# A nanobody against a Treponema VWA domain-containing protein

A glutamine near the end of a helix marked the site studied here, which also took in a strand and neighboring loops. The target was a VWA domain-containing protein from Treponema, and the binder was a 121-residue nanobody. Every structure, and every gain, loss or tie in binding, was a computational estimate rather than a measurement.

Target sequence: MTKVLVVIDNSGSMFCLSKSDILESICRSIYLHEDIEADYYRWDTSITRIDYQNEELIKDVKGTANLGALVDFIEQQVVGNIILLTDGYIDGDKTDLNRILKENKEIKVRLVGVGADWNSVVSSQLFPPSFIAENKTWYIFNTLELDAALDSFLEV

Starting nanobody: QVQLVESGGGLVQAGGSLRLSCAASGFIFSGNNMAWYRQAPGKEREWVAAIHNGDGYSRYADSVKGRFTISRDNAKNTVYLQMNSLKPEDTAVYYCNVLLEQPDGILKNYWGQGTQVTVSA

Predicted starting complex, target first:
Amino acid sequence: MTKVLVVIDNSGSMFCLSKSDILESICRSIYLHEDIEADYYRWDTSITRIDYQNEELIKDVKGTANLGALVDFIEQQVVGNIILLTDGYIDGDKTDLNRILKENKEIKVRLVGVGADWNSVVSSQLFPPSFIAENKTWYIFNTLELDAALDSFLEV
Amino acid sequence: QVQLVESGGGLVQAGGSLRLSCAASGFIFSGNNMAWYRQAPGKEREWVAAIHNGDGYSRYADSVKGRFTISRDNAKNTVYLQMNSLKPEDTAVYYCNVLLEQPDGILKNYWGQGTQVTVSA
């Protein structure tokens, strides 16, 4: 079984019925995957562990997803396969995120874009071009590419 | 009540060694990853090393790789940082850290009081 951490953007832009349906579909596919064991978290001003089967994926919507909280979470993962479910509208100081992904090759983050309007250029907004060209700790996938994102944890 | 108490800091000459300890209480120690951070005067706190709760895997900042070793003793609820080949730039207050799930599910950082490490040239 491959352990995966599912981090769900719970910011205001994620509050939309179509995104809720997409999130549920994605999380159900992960939950039923025979080779993956997942833990689920909401991400807004903090990181909150949730029980996927008994809790709503988007709850008590708070205005922004705090990059500092995400960085703290990632720093505490000694080894980790992270799926980040977000519409890609991420604000804040990106310096620490850039640093920890560059320094920690054992951490793999796969962003899966959520919603028809998701920000497909989020990587170029978060990171300099040299980081994107050199770093294999961060990849983005559209909503329909979930299986490819999951496979990237099983083979590598 | 969660408590993290660091010890083992002190003054040492460059090239020397120190071993830091962090005694933990108030949570299930064996179920949680543990980490060391440090903060030099006038700088932001920075991550140094982390150790996994279950598979014995550890991870290090590039600046300390090969010189520092994190370890844990679950029977004693203690995490250690063995610091070898110390350099003046290692001078800092060293903090023990855990990120714990609260009863409401929110993850919260807990810090010890810190222990001073001073490396003289």
């Amino acid at each position: 079984m491959t352990k995966v951490l599912v981090v769900i953007d719970n910011s205001g832009s994620m509050f939309c019925l179509s995104k809720s349906d997409i999130l549920e579909s994605i999380c159900r596919s992960i939950y039923l995957h025979e080779d993956i064991e997942a833990d689920y978290y909401r991400w807004d001003t903090s990181i909150t562990r949730i029980d996927y089967q008994n809790e709503e994926l988007i709850k008590d919507v708070k205005g922004t997803a705090n990059l500092g909280a995400l960085v703290d979470f990632i720093e505490q993962q000694v080894v980790g396969n992270i799926i980040l479910l977000t519409d890609g509208y991420i604000d804040g100081d990106k310096t620490d995120l850039n640093r920890i992904l560059k320094e920690n090759k054992e951490i793999k983050v796969r962003l899966v874009g959520v919603g028809a309007d998701w920000n497909s250029v989020v990587s170029s907004q978060l990171f300099p071009p040299s980081f994107i060209a050199e770093n294999k700790t961060w990849y983005i996938f559209n909503t329909l590419e979930l299986d490819a994102a999951l496979d990237s944890f099983l083979e590598v | 009540q969660v408590q993290l108490v660091e010890s083992g800091g002190g003054l040492v000459q460059a090239g020397g060694s120190l071993r830091l300890s962090c005694a933990a209480s108030g949570f299930i120690f064996s179920g949680n990853n543990m980490a060391w951070y440090r903060q030099a005067p006038g700088k932001e706190r920075e991550w140094v090393a982390a150790i996994h709760n279950g598979d014995g895997y550890s991870r290090y900042a590039d600046s300390v790789k090969g010189r520092f070793t994190i370890s844990r003793d679950n029977a004693k609820n203690t995490v250690y940082l063995q610091m070898n080949s110390l350099k003046p730039e290692d001078t800092a207050v060293y903090y023990c850290n855990v990120l714990l799930e609260q009863p409401d599910g929110i993850l919260k950082n807990y810090w010890g009081q810190g222990t001073q490490v001073t490396v003289s040239a």

Nanobody numbering ran sequentially along the chain. Each design was built from and compared with the incumbent, the best one so far.

## 1. L107->I

Binder L107, in CDR3, had no assignable contacts, because the starting nanobody could not be placed reliably on the target. L107->I had essentially no effect on predicted binding. The placement stayed uncertain, so the tie revealed little, and leucine was kept.

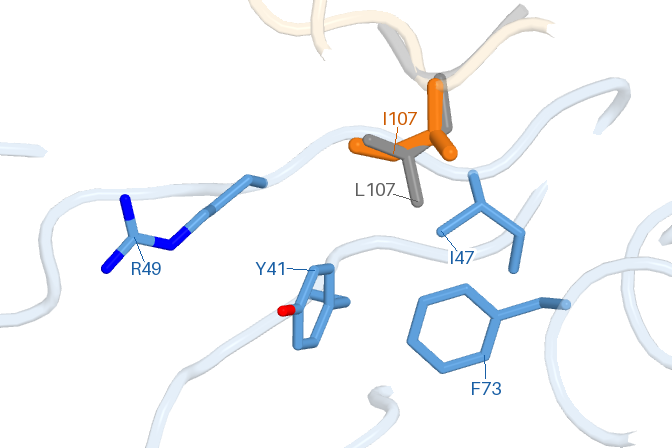
L107->I is shown near target Y41, I47, R49 and F73, with the old side chain gray, the new one orange and target residues blue. Here and below, any dashes link polar atoms that lie close in one sampled model; some don't hold up in repeat predictions, and the text doesn't count them.

## 2. I106->V

The neighboring CDR3 residue, I106, also lacked known partners. What was modeled here was I106->V, and it appeared to enhance binding. A credible complex emerged, with V106 resting against target T48. Valine kept isoleucine's branched, nonpolar shape with one carbon fewer, which perhaps fitted better beside the target strand. This design became the incumbent.

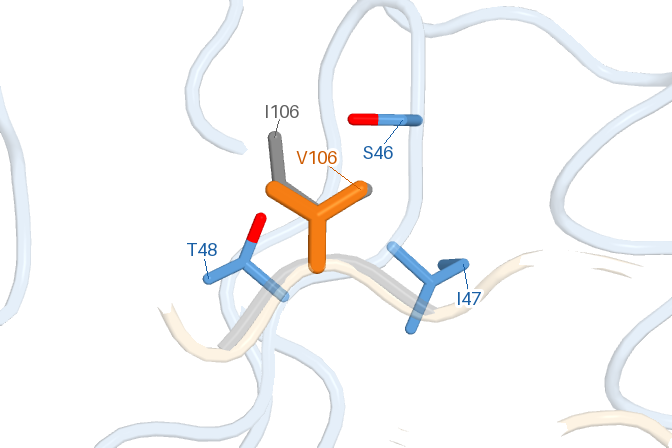
I106->V is shown beside target S46, I47 and T48.

## 3. R59->S

Binder R59, in CDR2, hydrogen-bonded to the backbone of target E75 and Q77 and lay against V78 and N104. When we introduced R59->S, we saw much tighter predicted binding. Serine only grazed V78 and N104, while binder H52 gained contact with target V79. Arginine's bulk may have cost more than its hydrogen bonds repaid. The change was carried forward.

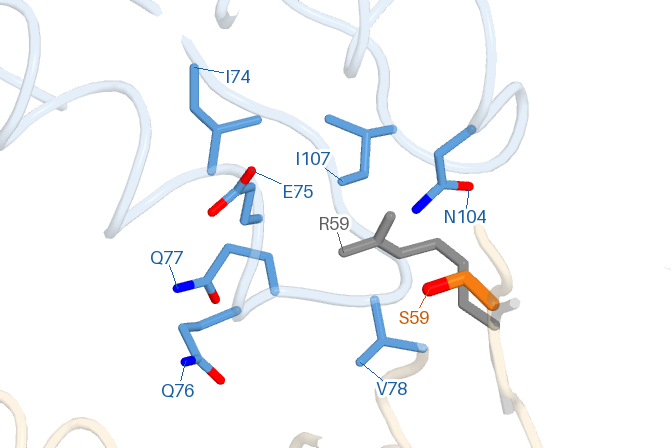
R59->S is shown with target I74, E75, Q76, Q77, V78, N104 and I107.

## 4. S58->G/V106->E

Binder S58, in CDR2, brushed target V78, and V106 leaned on target T48. The binder was modified through S58->G/V106->E, and its computed affinity fell steeply. No dependable complex remained. Glycine could have loosened CDR2, or glutamate could have spoiled a nonpolar contact, but the two effects were not separable. Neither change was kept.

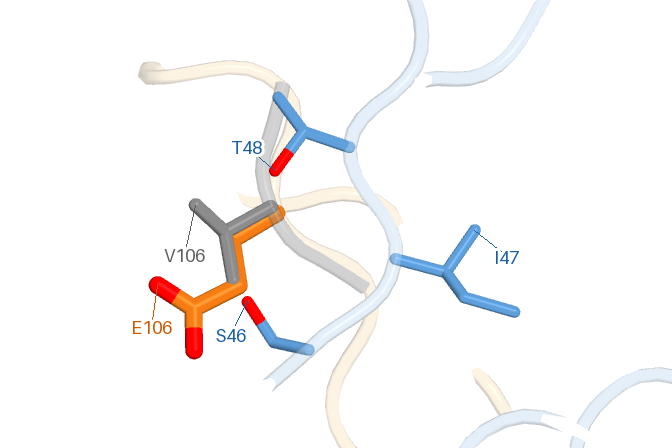
V106->E is shown beside target S46, I47 and T48.

## 5. A35->V/Y57->A

Binder A35, in CDR1, just reached target Q76, while Y57, in CDR2, lay against target V79. After A35->V/Y57->A, the binder was predicted to hold on more tightly than the incumbent.

V35 now pressed against Q76, and A57 skimmed target V78. Binder H52 lost its contact with V79, but hydrogen bonds formed from binder W47 to the target E75 backbone and from binder S59 to target N104. Filling space by Q76 or shedding the bulky ring might have reseated the nanobody. Neither change could be credited alone, and both were retained.

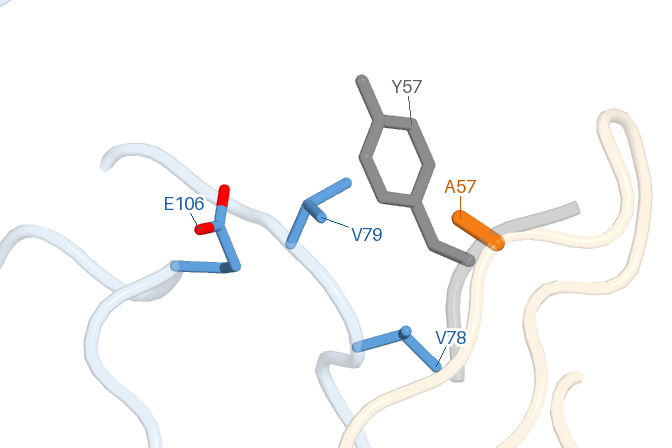
Y57->A is shown with target V78, V79 and E106.

## 6. L99->P

Binder L99, in CDR3, covered F73 and Q76 on the target helix. All told, the L99->P variant bound far more weakly in the model. Proline kept Q76 but lost F73, and two hydrogen bonds vanished: binder S59 to target N104, and binder N109 to target D72. Its short, rigid ring probably distorted the loop. Leucine stayed.

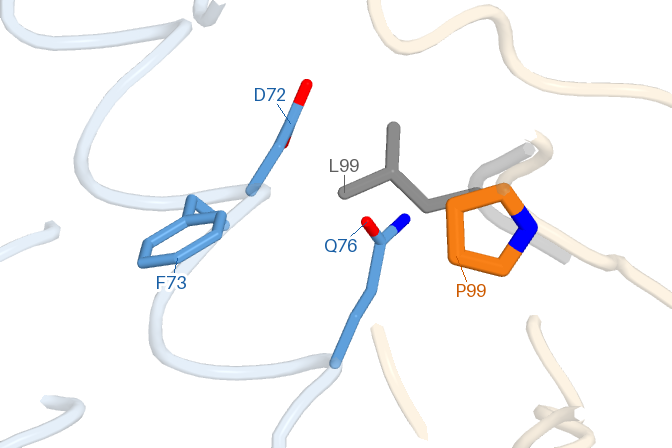
L99->P is shown against target D72, F73 and Q76.

## 7. V106->T

Binder V106 sat against target T48. V106->T weakened predicted binding. Threonine made only glancing contact with target S46, I47 and T48. Since it nearly matched valine's shape, with a hydroxyl replacing a methyl, the loss suggested a preference for a nonpolar surface. Valine was retained.

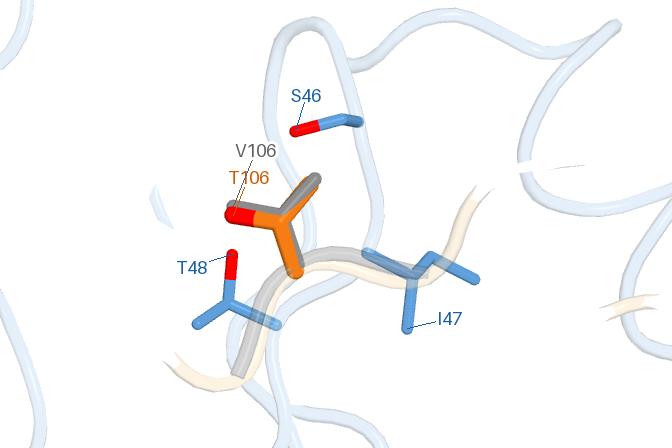
V106->T is shown beside target S46, I47 and T48.

## 8. S58->D

Binder S58 made slight contact with target V78. Modeled next was S58->D, which appeared to impair binding and was dropped. Aspartate touched V78 just as lightly, so the contacts did not explain the decline.

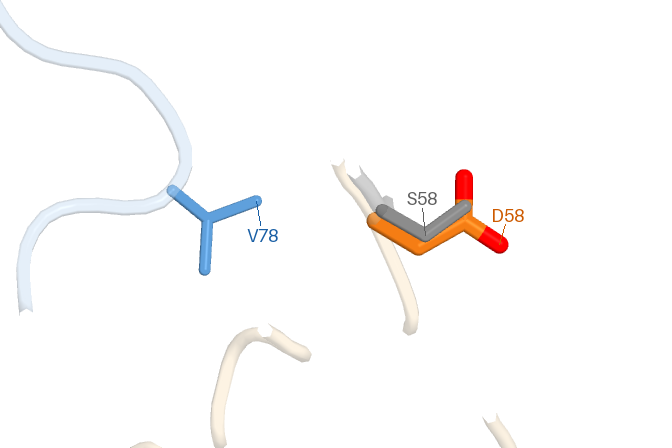
S58->D is shown next to target V78.

## 9. L107->P

In the incumbent, binder L107 nestled among target Y41, I47 and F73, and its backbone hydrogen-bonded to that of I47. With L107->P introduced, we saw much looser predicted binding and no trustworthy placement. Proline, lacking an amide hydrogen, likely disturbed the backbone pairing and filled the hydrophobic patch poorly. The incumbent stood.

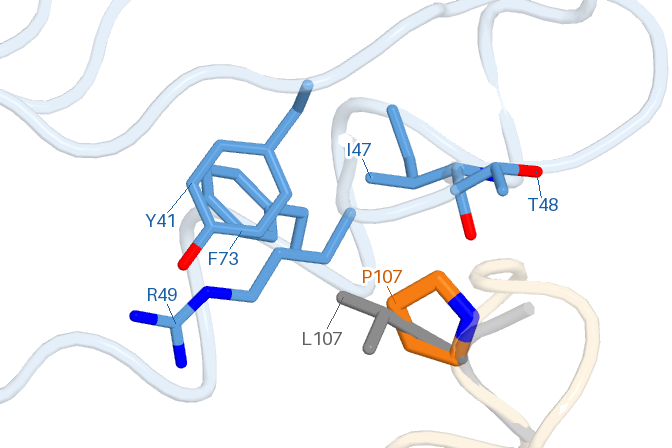
L107->P, overlaid on the earlier design's pose, is shown with target Y41, I47, T48, R49 and F73.

## 10. L107->Q

Binder L107 still faced target Y41, I47 and F73. The binder was altered through L107->Q, and its computed affinity dropped sharply. The complex became uncertain, and the change was discarded. Glutamine could still pair through its backbone, so the likelier problem was a polar amide among hydrophobic side chains.

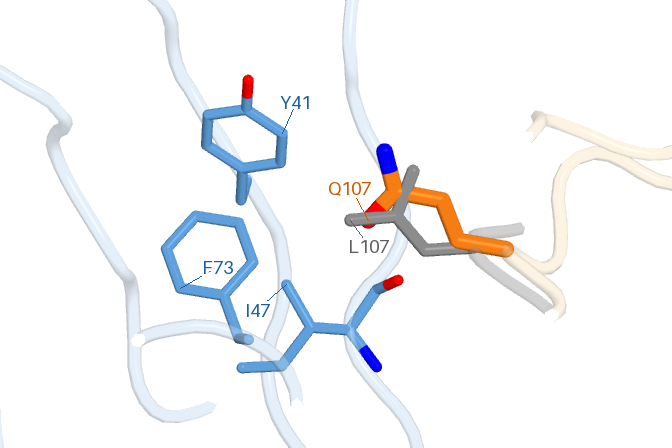
L107->Q is shown among target Y41, I47 and F73.

## 11. S59->Y

Binder S59 hydrogen-bonded to target N104. After S59->Y, the binder was expected to hold on far more loosely than the incumbent. It had no convincing position on the target. Like arginine earlier, tyrosine was probably too large for the space by target V78 and N104. Serine remained.

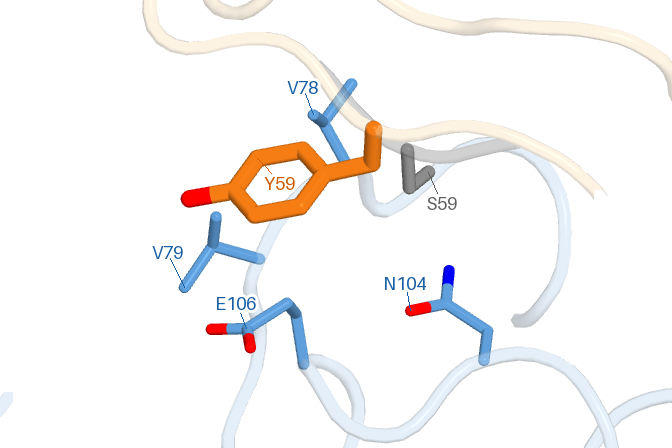
S59->Y is shown with target V78, V79, N104 and E106.

## 12. G105->I

Binder G105, in CDR3, formed a backbone-to-backbone hydrogen bond with target R49. Overall, the G105->I variant was predicted to bind much more weakly. No reliable complex was found. Glycine can adopt backbone angles that branched residues resist, and the pairing may have needed that freedom, or simply the room. Glycine was kept.

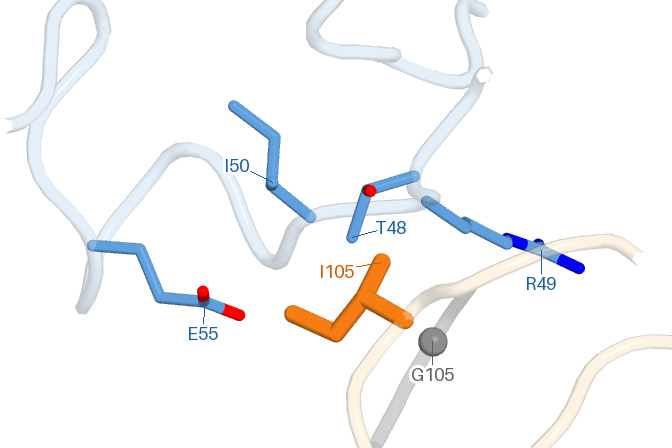
G105->I, overlaid on the earlier design's pose, is shown with target T48, R49, I50 and E55.

## 13. L99->G

Binder L99 lay across target F73 and Q76. L99->G greatly weakened predicted binding, leaving the placement unresolved, and was set aside. Flexible glycine had fared poorly just as rigid proline had, which suggested a shared cause: neither could reach F73 as leucine did.

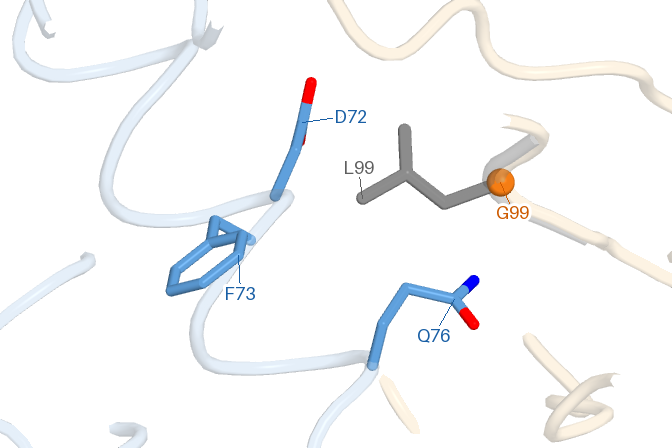
L99->G, overlaid on the earlier design's pose, is shown with target D72, F73 and Q76.

## 14. N33->Q

Binder N33, in CDR1, hydrogen-bonded to the backbone of target Q76. The change modeled here was N33->Q, and it appeared to impair binding severely. The model gave no secure placement. Glutamine offered the same amide one carbon farther out, plausibly overshooting its partner. Asparagine stayed.

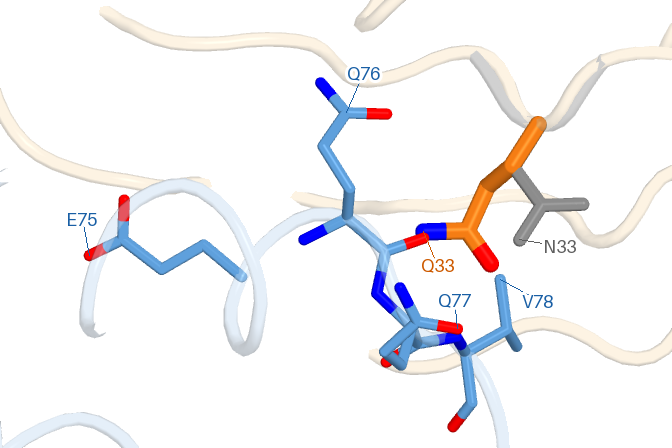
N33->Q, overlaid on the earlier design's pose, is shown with target E75, Q76, Q77 and V78.

## 15. L107->D

Binder L107 occupied the patch formed by target Y41, I47 and F73. On introducing L107->D, we saw far looser predicted binding, with no credible complex. Stripping water from a carboxylate is costly, and this patch probably offered little compensation. The change was not kept.

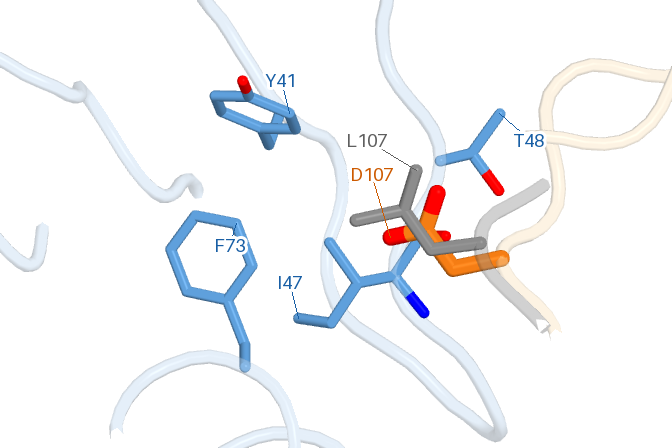
L107->D, overlaid on the earlier design's pose, is shown with target Y41, I47, T48 and F73.

## 16. L107->N

Binder L107 had the same three target partners. The binder was modified through L107->N, and its computed affinity plunged. Again the placement was uncertain, and leucine stayed. Asparagine was neutral and roughly leucine-shaped, so polarity, even without charge, seemed to be the obstacle.

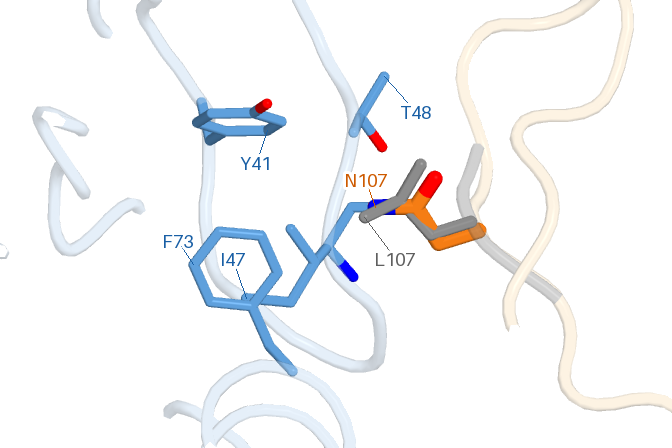
L107->N, overlaid on the earlier design's pose, is shown with target Y41, I47, T48 and F73.

## 17. V35->A/N97->I

Binder V35 pressed on target Q76, and binder N97, in CDR3, hydrogen-bonded to that same glutamine. After V35->A/N97->I, the modeled binder held on much more loosely than the incumbent. No dependable complex survived. Q76 had presumably lost both a snug neighbor and a polar partner, though the blame could not be divided. Both changes were dropped.

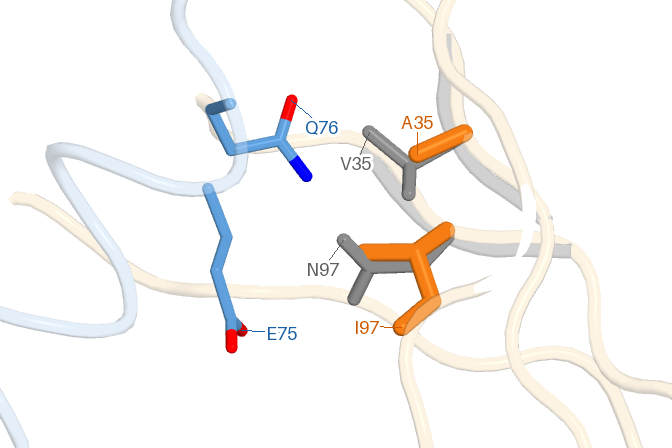
V35->A/N97->I, overlaid on the earlier design's pose, is shown with target E75 and Q76.

## 18. S59->A

Binder S59 still made its hydrogen bond to target N104. All told, the S59->A variant was predicted to bind more strongly, and it became the incumbent. Alanine gave up that bond and only brushed target V78 and N104. With arginine and tyrosine both disfavored, small size seemed to matter more here than hydrogen bonding.

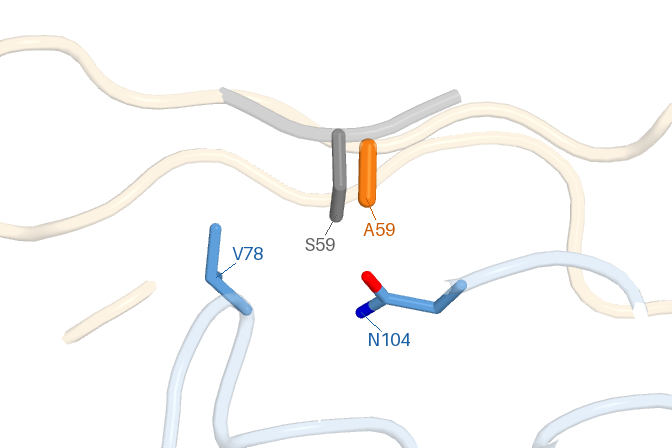
S59->A is shown with target V78 and N104.

## What the predictions favored

The best design carried A35->V/Y57->A/R59->A/I106->V. It was predicted to bind far better than the starting nanobody, with a confidently modeled interface.

Final nanobody: QVQLVESGGGLVQAGGSLRLSCAASGFIFSGNNMVWYRQAPGKEREWVAAIHNGDGASAYADSVKGRFTISRDNAKNTVYLQMNSLKPEDTAVYYCNVLLEQPDGVLKNYWGQGTQVTVSA

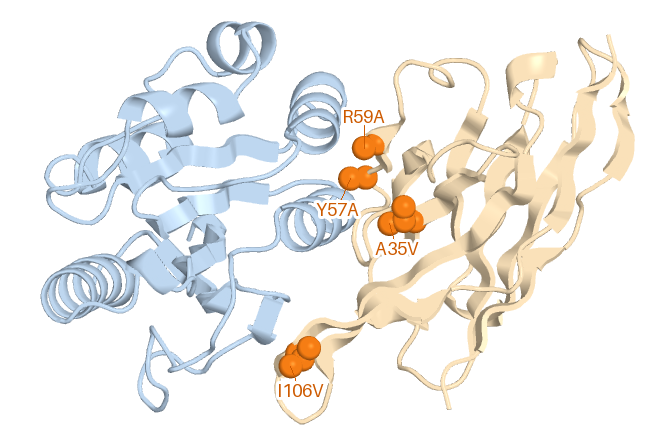
The whole final complex is shown with the target pale blue, the binder pale orange and side chains differing from the start as orange spheres.

Along the target strand, the predictions favored backbone pairing of binder G105 with target R49 and of binder L107 with target I47. Between them, a compact nonpolar valine at binder 106 suited target T48. Leucines at binder 107 and 99 covered the hydrophobic surface around target F73.

On the helix, target Q76 was surrounded by short amides at binder 33 and 97 and nonpolar side chains at 35 and 99. Binder Y37 and W47, both in the framework, hydrogen-bonded to target E75, and binder N109 to target D72, although these three positions were never varied.

Near target V78 and N104, the predictions favored a small residue at binder 59, with alanine the best of those tried. They argued against bulk there, aspartate at binder 58, a longer amide at 33, isoleucine at 105, proline or glycine at 99, polar side chains at 106 or 107, and proline at 107.